Q: How does a binder cover a mostly helical surface where greasy side chains sit among polar and charged ones, without burying a polar group unpartnered? That is the problem on this STAS domain-containing protein from Fibrobacter sp.

Target: MSEVDNLALEVTLKNSEDTPLLELTGRIVDADVKKFQRRIEQLYKKKHQQIVVDVSHATFMDSHGLGTIVYYHTLMQKEKRVLVILNANPDRASYLNRLFELTNLDKVLKIVQHL

Starting minibinder: SEPVNFADMSPKEQLEFLSDVARKLAEEGSGFGEEIYELLKEFLAKYYGEEKGELFKELYKKAEEEYEKEEEESN

Here is the predicted structure of the unmutated complex.
């Protein structure tokens, strides 16, 4: 077992000119969720009308990661702002694609395959 | 096309939403389906209240039983 794999989430801010995009690469679990939480909170406080969370390169997500996404989706929606979840991974067998398909999360979140 | 906030769904709509998910997870099976079931149960309990987590547990149990009966009747 490698704890490095569990702590290898990379959170990268891209495309901040019009719509900030927060790219998540790796596993969205426990302590690494805090990295994501801090970055999205910073963007949320800057009052962007649209924030993109790109999970195309995420390999796993636990309940805390999901909770973070839903929390900011709900907050932003109440403020007439949009949180967009980008999942461009074409592999239908990927963890995130199967998660979204089985859970009907597209009916709760705005999940898109391309911007 | 516009997503619906789960908290804004009526109790009937929430039940239908969770029942459909429970059915799909039960049909997925004991591996990945059960893993996602546990994830969603924990998420619901934490973010929508213990009663929602317990409701989902009951829905999943019923979905598993129903799926098992359907498999037996098809054989």
């Amino acid at each position: 077992m490698s704890e490095v794999d569990n702590l290898a989430l990379e959170v990268t801010l891209k495309n901040s000119e019009d719509t900030p995009l927060l790219e998540l690469t790796g596993r969205i679990v426990d302590a690494d969720v805090k990295k994501f939480q801090r970055r999205i909170e910073q963007l949320y406080k800057k009052k962007h009308q649209q924030i993109v969370v790109d999970v195309s390169h995420a390999t796993f997500m636990d309940s805390h990661g999901l909770g973070t996404i839903v929390y900011y989706h709900t907050l932003m929606q109440k403020e007439k702002r949009v949180l967009v979840i980008l999942n461009a991974n074409p592999d239908r067998a990927s963890y995130l694609n199967r998660l979204f398909e089985l859970t009907n999360l597209d009916k709760v979140l705005k999940i898109v395959q391309h911007l | 096309s516009e997503p619906v906030n789960f908290a804004d769904m009526s109790p009937k709509e929430q039940l239908e939403f969770l029942s459909d998910v429970a059915r799909k997870l039960a049909e997925e099976g004991s591996g990945f389906g059960e893993e996602i079931y546990e994830l969603l149960k924990e998420f619901l309990a934490k973010y929508y209240g213990e009663e929602k987590g317990e409701l989902f547990k009951e829905l999943y149990k019923k979905a598993e039983e129903e799926y098992e009966k359907e498999e037996e009747e098809s054989n």

A: Each step mutates the binder and is compared with the parent sequence, the best design so far. Nothing is measured in a lab: structures and effects alike are computed predictions.

Q: Binder Glu42, in helix 2, hydrogen-bonds to target Ser63 and rests against it. Gain, loss or no change from E42W?

A: A large predicted loss, with no reliable placement of the binder. Tryptophan removes the carboxylate and is probably too bulky here.

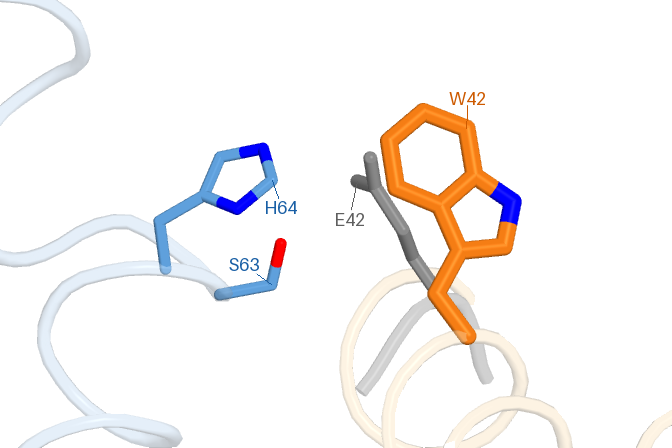
E42W overlaid on the parent's pose near target Ser63 and His64, with the old side chain gray, the new one orange and target residues blue. Only one of the repeated predictions is pictured each time, with dashes for its possible hydrogen bonds; only those that persist from model to model count as bonds in the text.

Q: Next come F17Y, D20A and F43Q. In helix 1, Phe17 lies against target Asn104 and Val108, and Asp20 hydrogen-bonds to Asn104. In helix 2, Phe43 covers target Leu66, Gly67 and Val70. Does affinity rise or fall?

A: Predicted affinity falls sharply. Tyr17 adds a hydrogen bond to the backbone of target Thr103, but Ala20 and Gln43 only graze the target. Uncovering the nonpolar patch may be costly, though the mutations' effects cannot be separated.

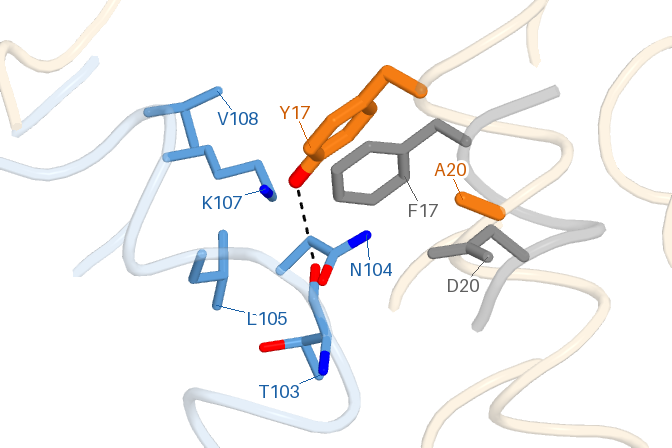
F17Y and D20A beside target Thr103, Asn104 and Val108.

Q: Val4, in the binder's opening loop, makes a backbone-to-backbone hydrogen bond with target Lys107. Is V4H predicted to strengthen or weaken binding?

A: To weaken it greatly. His4 keeps that bond and leans on Lys107, but binder Asn5 loses its hydrogen bond to target Gln77. The larger ring may displace the loop.

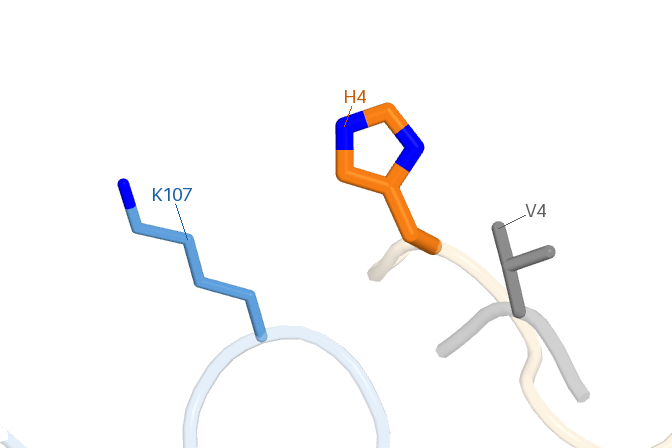
V4H beside target Lys107.

Q: Pro3 touches target Val108, Leu109 and Lys110. Lys24, in helix 1, lies on target Leu102 and hydrogen-bonds to Asn104 and the Glu101 backbone. Ile36, in helix 2, meets target Tyr95 and Leu99. Do P3Q, K24R and I36Q damage the interface?

A: Yes, predicted binding suffers badly. Gln36 adds a hydrogen bond to Tyr95, but Gln3 loses Val108 and Arg24 loses Leu102. Reduced nonpolar contact is a plausible cause.

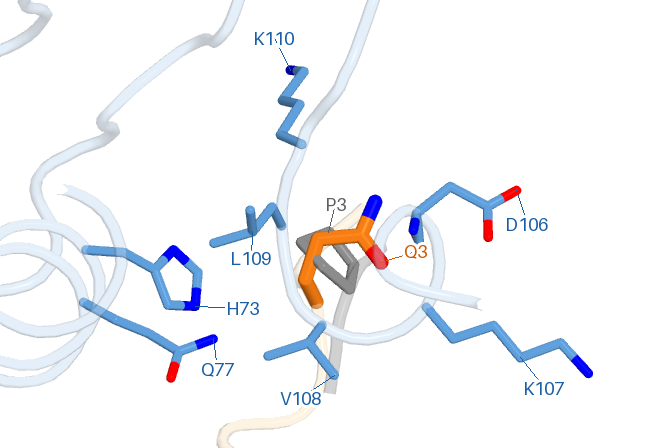
P3Q near target Val108, Leu109 and Lys110.

Q: Tyr47, in helix 2, rests on target Gly67. Binder Ser30, in a loop, and Tyr67, in helix 3, have no lasting target contact. If we make S30P, Y47M and Y67H, do we lose affinity?

A: No, predicted affinity rises, and this becomes the parent sequence. Met47 reaches target Val70 and Tyr71, although binder Val4 loses its bond to Lys107. Flexible methionine may fit that surface better, but Pro30 and His67, still away from the target, could contribute through the fold.

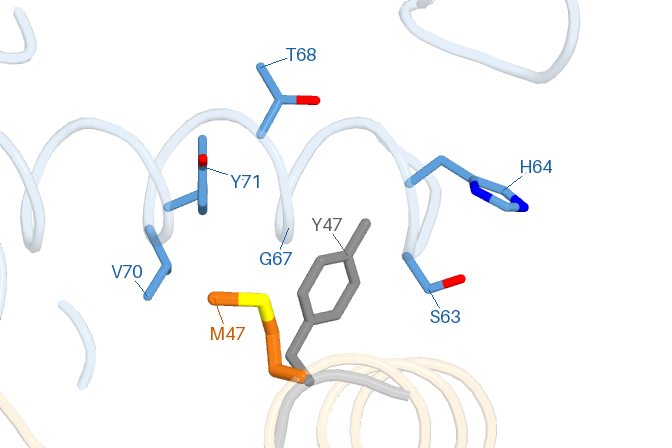
Y47M near target Gly67, Val70 and Tyr71.

Q: Leu39, in helix 2, sits against target Asp62 and Ser63. Gain, loss or no change from L39H?

A: A large predicted loss. His39 only brushes those residues and target Phe60 and Tyr95, although binder Pro3 gains a backbone hydrogen bond to target Gln77. A flat, polar ring probably fits less snugly than leucine.

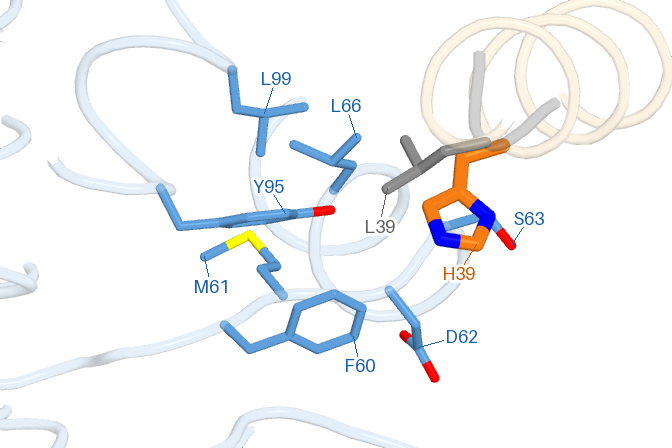
L39H among target Phe60, Asp62, Ser63 and Tyr95.

Q: Val21, in helix 1, contacts target Thr103 and Asn104. Does the V21A variant lose or gain affinity?

A: It gains predicted affinity and becomes the parent sequence. Ala21 touches only Thr103, while backbone hydrogen bonds appear from binder Phe17 to target Asn104 and from Pro3 to target Gln77. The smaller side chain may let the helix settle closer.

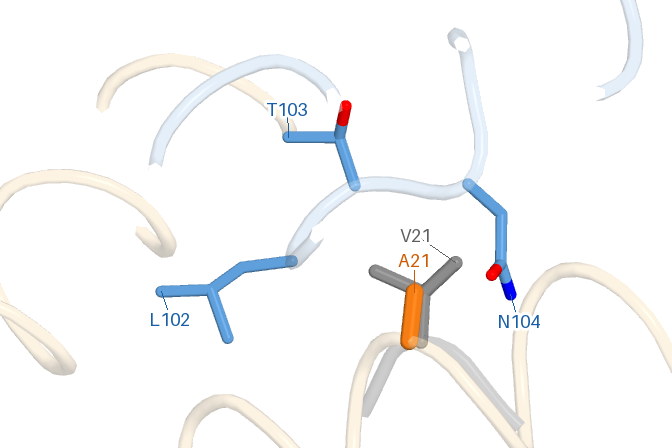
V21A beside target Thr103 and Asn104.

Q: Glu71, in binder helix 3, has no regular target contact. Is E71L predicted to strengthen or weaken binding?

A: Neither, so the parent stays. Leu71 is also away from the target, which probably explains why losing the charge matters little.

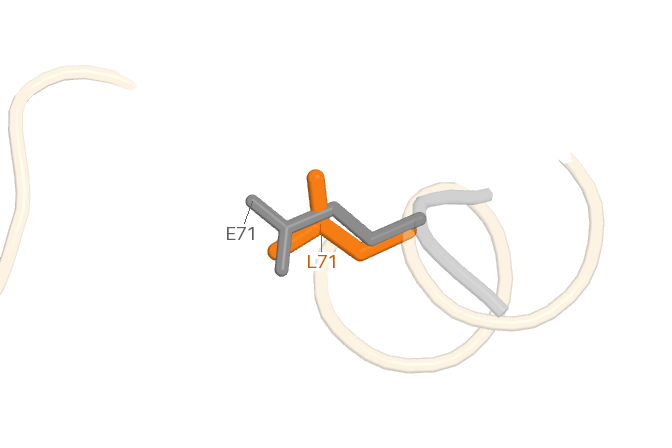
E71L, with no target residue close enough to draw.

Q: In helix 2, Phe32 covers target Tyr95, Arg98 and Leu102, and Leu39 now meets target Asp62, Ser63 and Leu99. Glu51, in helix 3, has no lasting contact. Do F32L, L39M and E51D damage the interface?

A: No, predicted binding holds, though the parent stays. Leu32 gives up Leu102, Met39 adds target Leu66, and Asp51 remains uninvolved. These conservative swaps may each be harmless, or may offset one another.

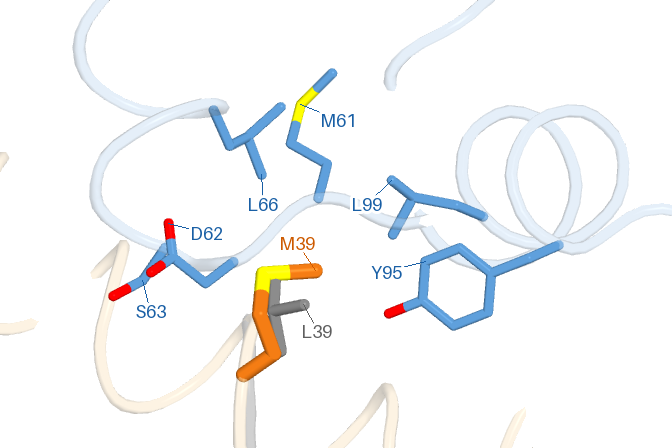
L39M among target Asp62, Ser63, Leu66 and Leu99.

Q: Lys52, in binder helix 3, makes no consistent target contact. If we make K52I, do we lose affinity?

A: No, predicted affinity is about the same, and the parent stays. Ile52 finds no target surface to cover, so its greasiness presumably brings no benefit.

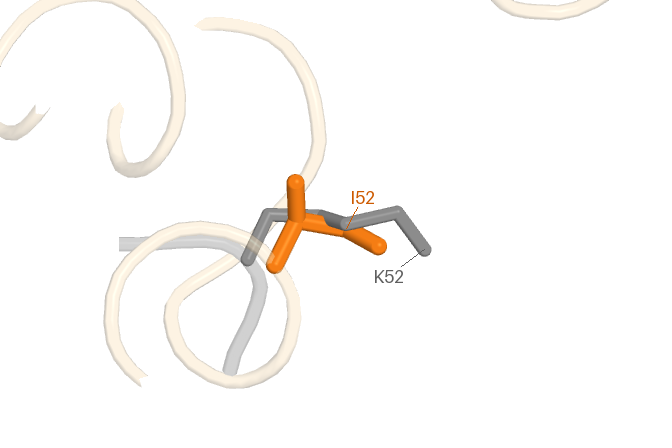
K52I, with no target residue within drawing range.

Q: Binder Asp20 hydrogen-bonds to target Asn104 and now forms a salt bridge with Lys107. Gain, loss or no change from D20A alone?

A: A predicted loss. Ala20 just skims Asn104, and a methyl group can supply neither interaction, so the carboxylate appears useful.

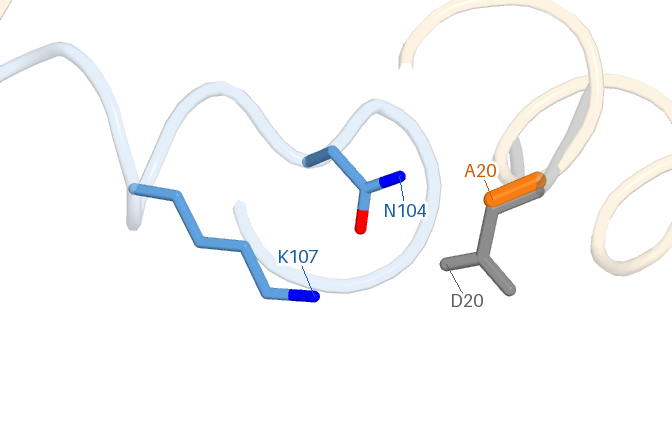
D20A beside target Asn104 and Lys107.

Q: Ala21 touches target Thr103. Glu28, also in helix 1, forms a salt bridge with target Arg98 and lies on Leu102. Glu35, in helix 2, grazes target Phe60 and Tyr95. With A21S, E28K and E35I, does affinity rise or fall?

A: Predicted affinity falls steeply, and no dependable pose emerges. Lys28 would put a positive charge beside Arg98, which makes it a suspect, but the other mutations may share the blame.

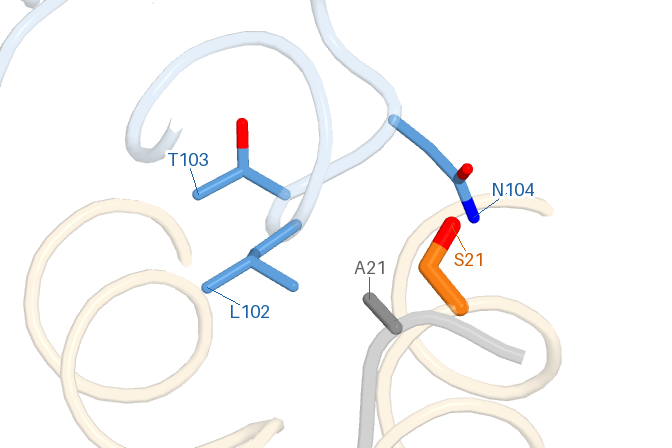
A21S overlaid on the parent's pose near target Leu102, Thr103 and Asn104.

Q: Tyr48, in helix 2, makes only glancing contact with target Val70. Is Y48V predicted to strengthen or weaken binding?

A: To weaken it. Val48 has no lasting target contact, and neighbouring Met47 loses Val70 too. The tyrosine may help hold the methionine in place.

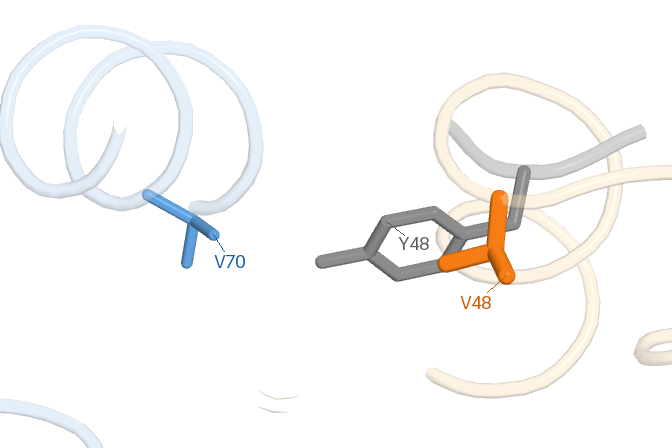
Y48V near target Val70.

Q: Pro3 now rests on target His73 and has a backbone hydrogen bond to Gln77. Asp20 pairs with target Asn104 and Lys107, and Ala21 touches Thr103. Do P3L, D20T and A21L damage the interface?

A: Yes, predicted binding suffers severely, and the binder shifts. Both leucines barely reach the target and Thr20 loses its partners. Binder Val4, Asn5 and Phe17 also lose interactions, although Lys24 gains a hydrogen bond to the target's Leu102 backbone. Crowding at position 21 could contribute, but no mutation is isolated.

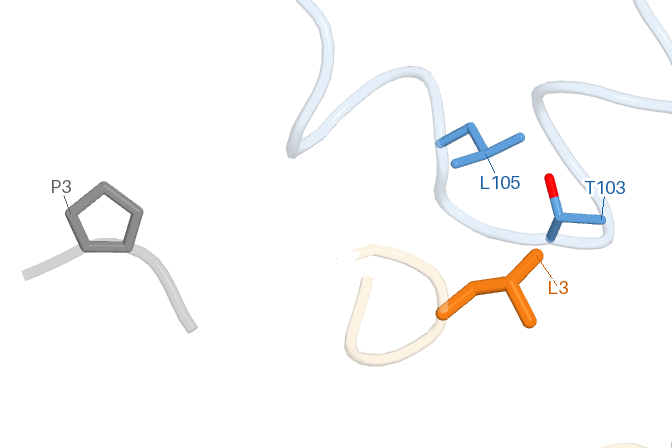
P3L near target Thr103 and Leu105, with the old binder overlaid on the new pose.

Q: Leu25, in helix 1, lies against target Leu102. If we make L25F, do we lose affinity?

A: Yes, predicted affinity drops heavily, and the binder cannot be placed with confidence. Phenylalanine is also nonpolar, so the trouble is probably its size and rigid shape.

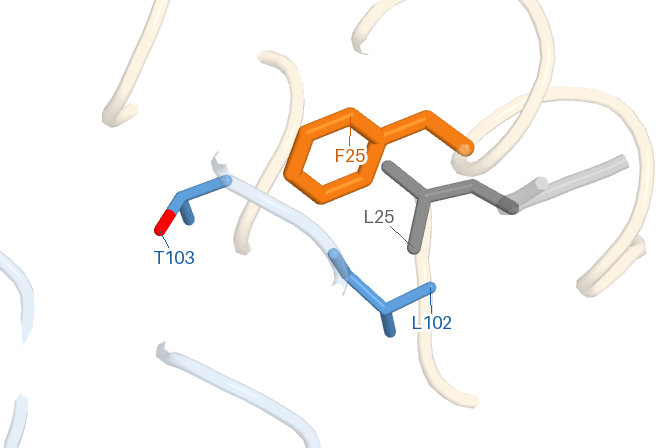
L25F beside target Leu102 and Thr103.

Q: Binder Lys24 rests on target Leu102 and hydrogen-bonds to Asn104 and the Glu101 backbone. Gain, loss or no change from K24R alone?

A: A large predicted loss. Arg24 keeps both hydrogen bonds but leaves Leu102 and brings its charge near target Lys107. Binder Val4 also loses a backbone hydrogen bond to target His73. Poorer packing and repulsion may both matter, and this mutation could account for much of the earlier loss with P3Q and I36Q.

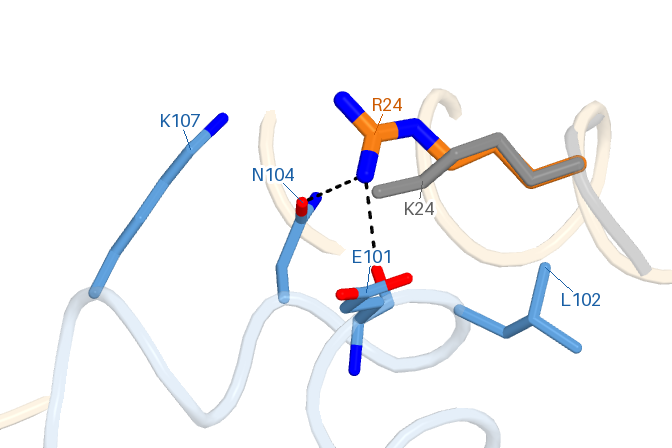
K24R among target Glu101, Leu102, Asn104 and Lys107.

Q: Binder Val4 has that backbone hydrogen bond to target His73. Does the V4A variant lose or gain affinity?

A: Neither, as predicted, so the parent stays. Ala4 keeps the bond, which needs no particular side chain. Together with the histidine result on an earlier parent, this suggests the loop tolerates trimming better than added bulk.

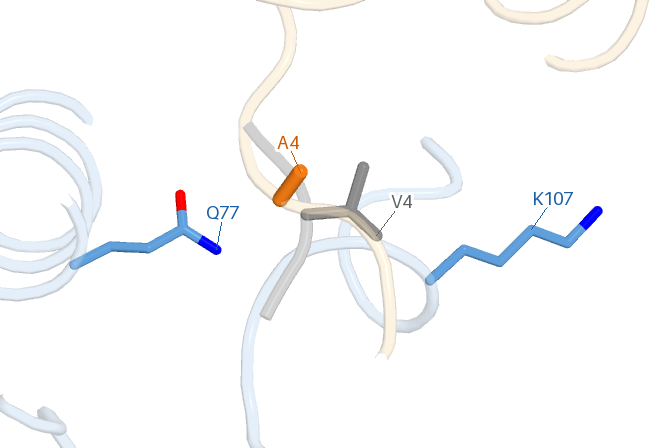
V4A near target Gln77 and Lys107.

Q: Binder Leu39 sits against target Asp62, Ser63 and Leu99. Is L39F predicted to strengthen or weaken binding?

A: To weaken it greatly. Phe39 keeps those contacts and adds target Leu66, but binder Val4, Asn5 and Glu42 lose interactions with target His73, Thr74 and Ser63, respectively. A rigid ring may lever the binder out of position, whereas flexible methionine reached Leu66 in a variant that held steady.

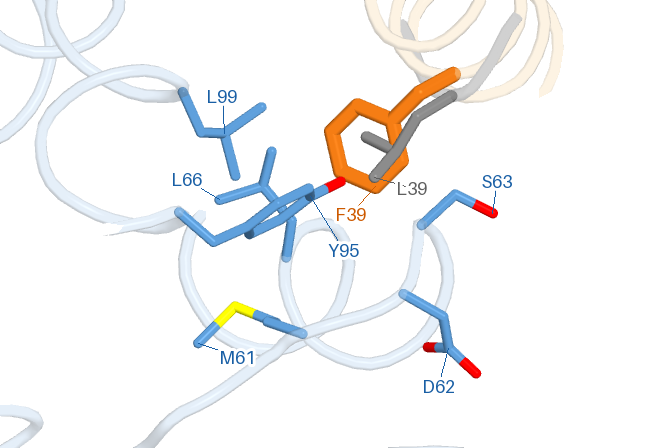
L39F among target Asp62, Ser63, Leu66 and Leu99.

Q: Which design is best overall?

A: The one carrying V21A, S30P, Y47M and Y67H. It is predicted to bind far better than the start, with a confidently modelled interface.

Final sequence: SEPVNFADMSPKEQLEFLSDAARKLAEEGPGFGEEIYELLKEFLAKMYGEEKGELFKELYKKAEEEHEKEEEESN

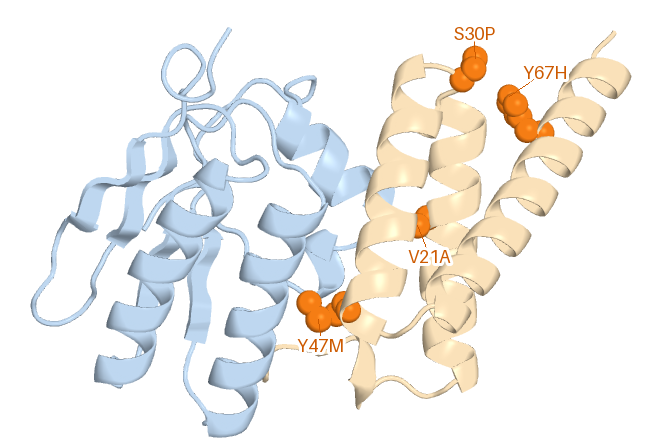
The whole final complex, with the target pale blue, the binder pale orange and side chains that differ from the start as orange spheres.

Q: What does this target want from a binder?

A: The predictions favor closely fitted nonpolar side chains with polar partners around them. In binder helix 1, that means small Ala21 against target Thr103, Leu25 on Leu102, and Phe17 near Val108. Asp20 serves target Asn104 and Lys107, Lys24 spans Glu101, Leu102 and Asn104, and Glu28 pairs with Arg98.

In helix 2, they favor keeping Phe32 and Ile36 over target Tyr95, an aliphatic side chain at 39, and Glu42 facing target Ser63. Phe43 and Met47 cover the patch around target Val70, apparently supported by Tyr48. Several of these were changed only in combination, so their individual importance is less certain.

The predictions disfavor rings at binder positions 4, 25, 39 and 42, arginine at 24, and removing the carboxylate at 20. Greasy substitutions in helix 3 bring no predicted benefit, and an added contact can come at the cost of the fit elsewhere.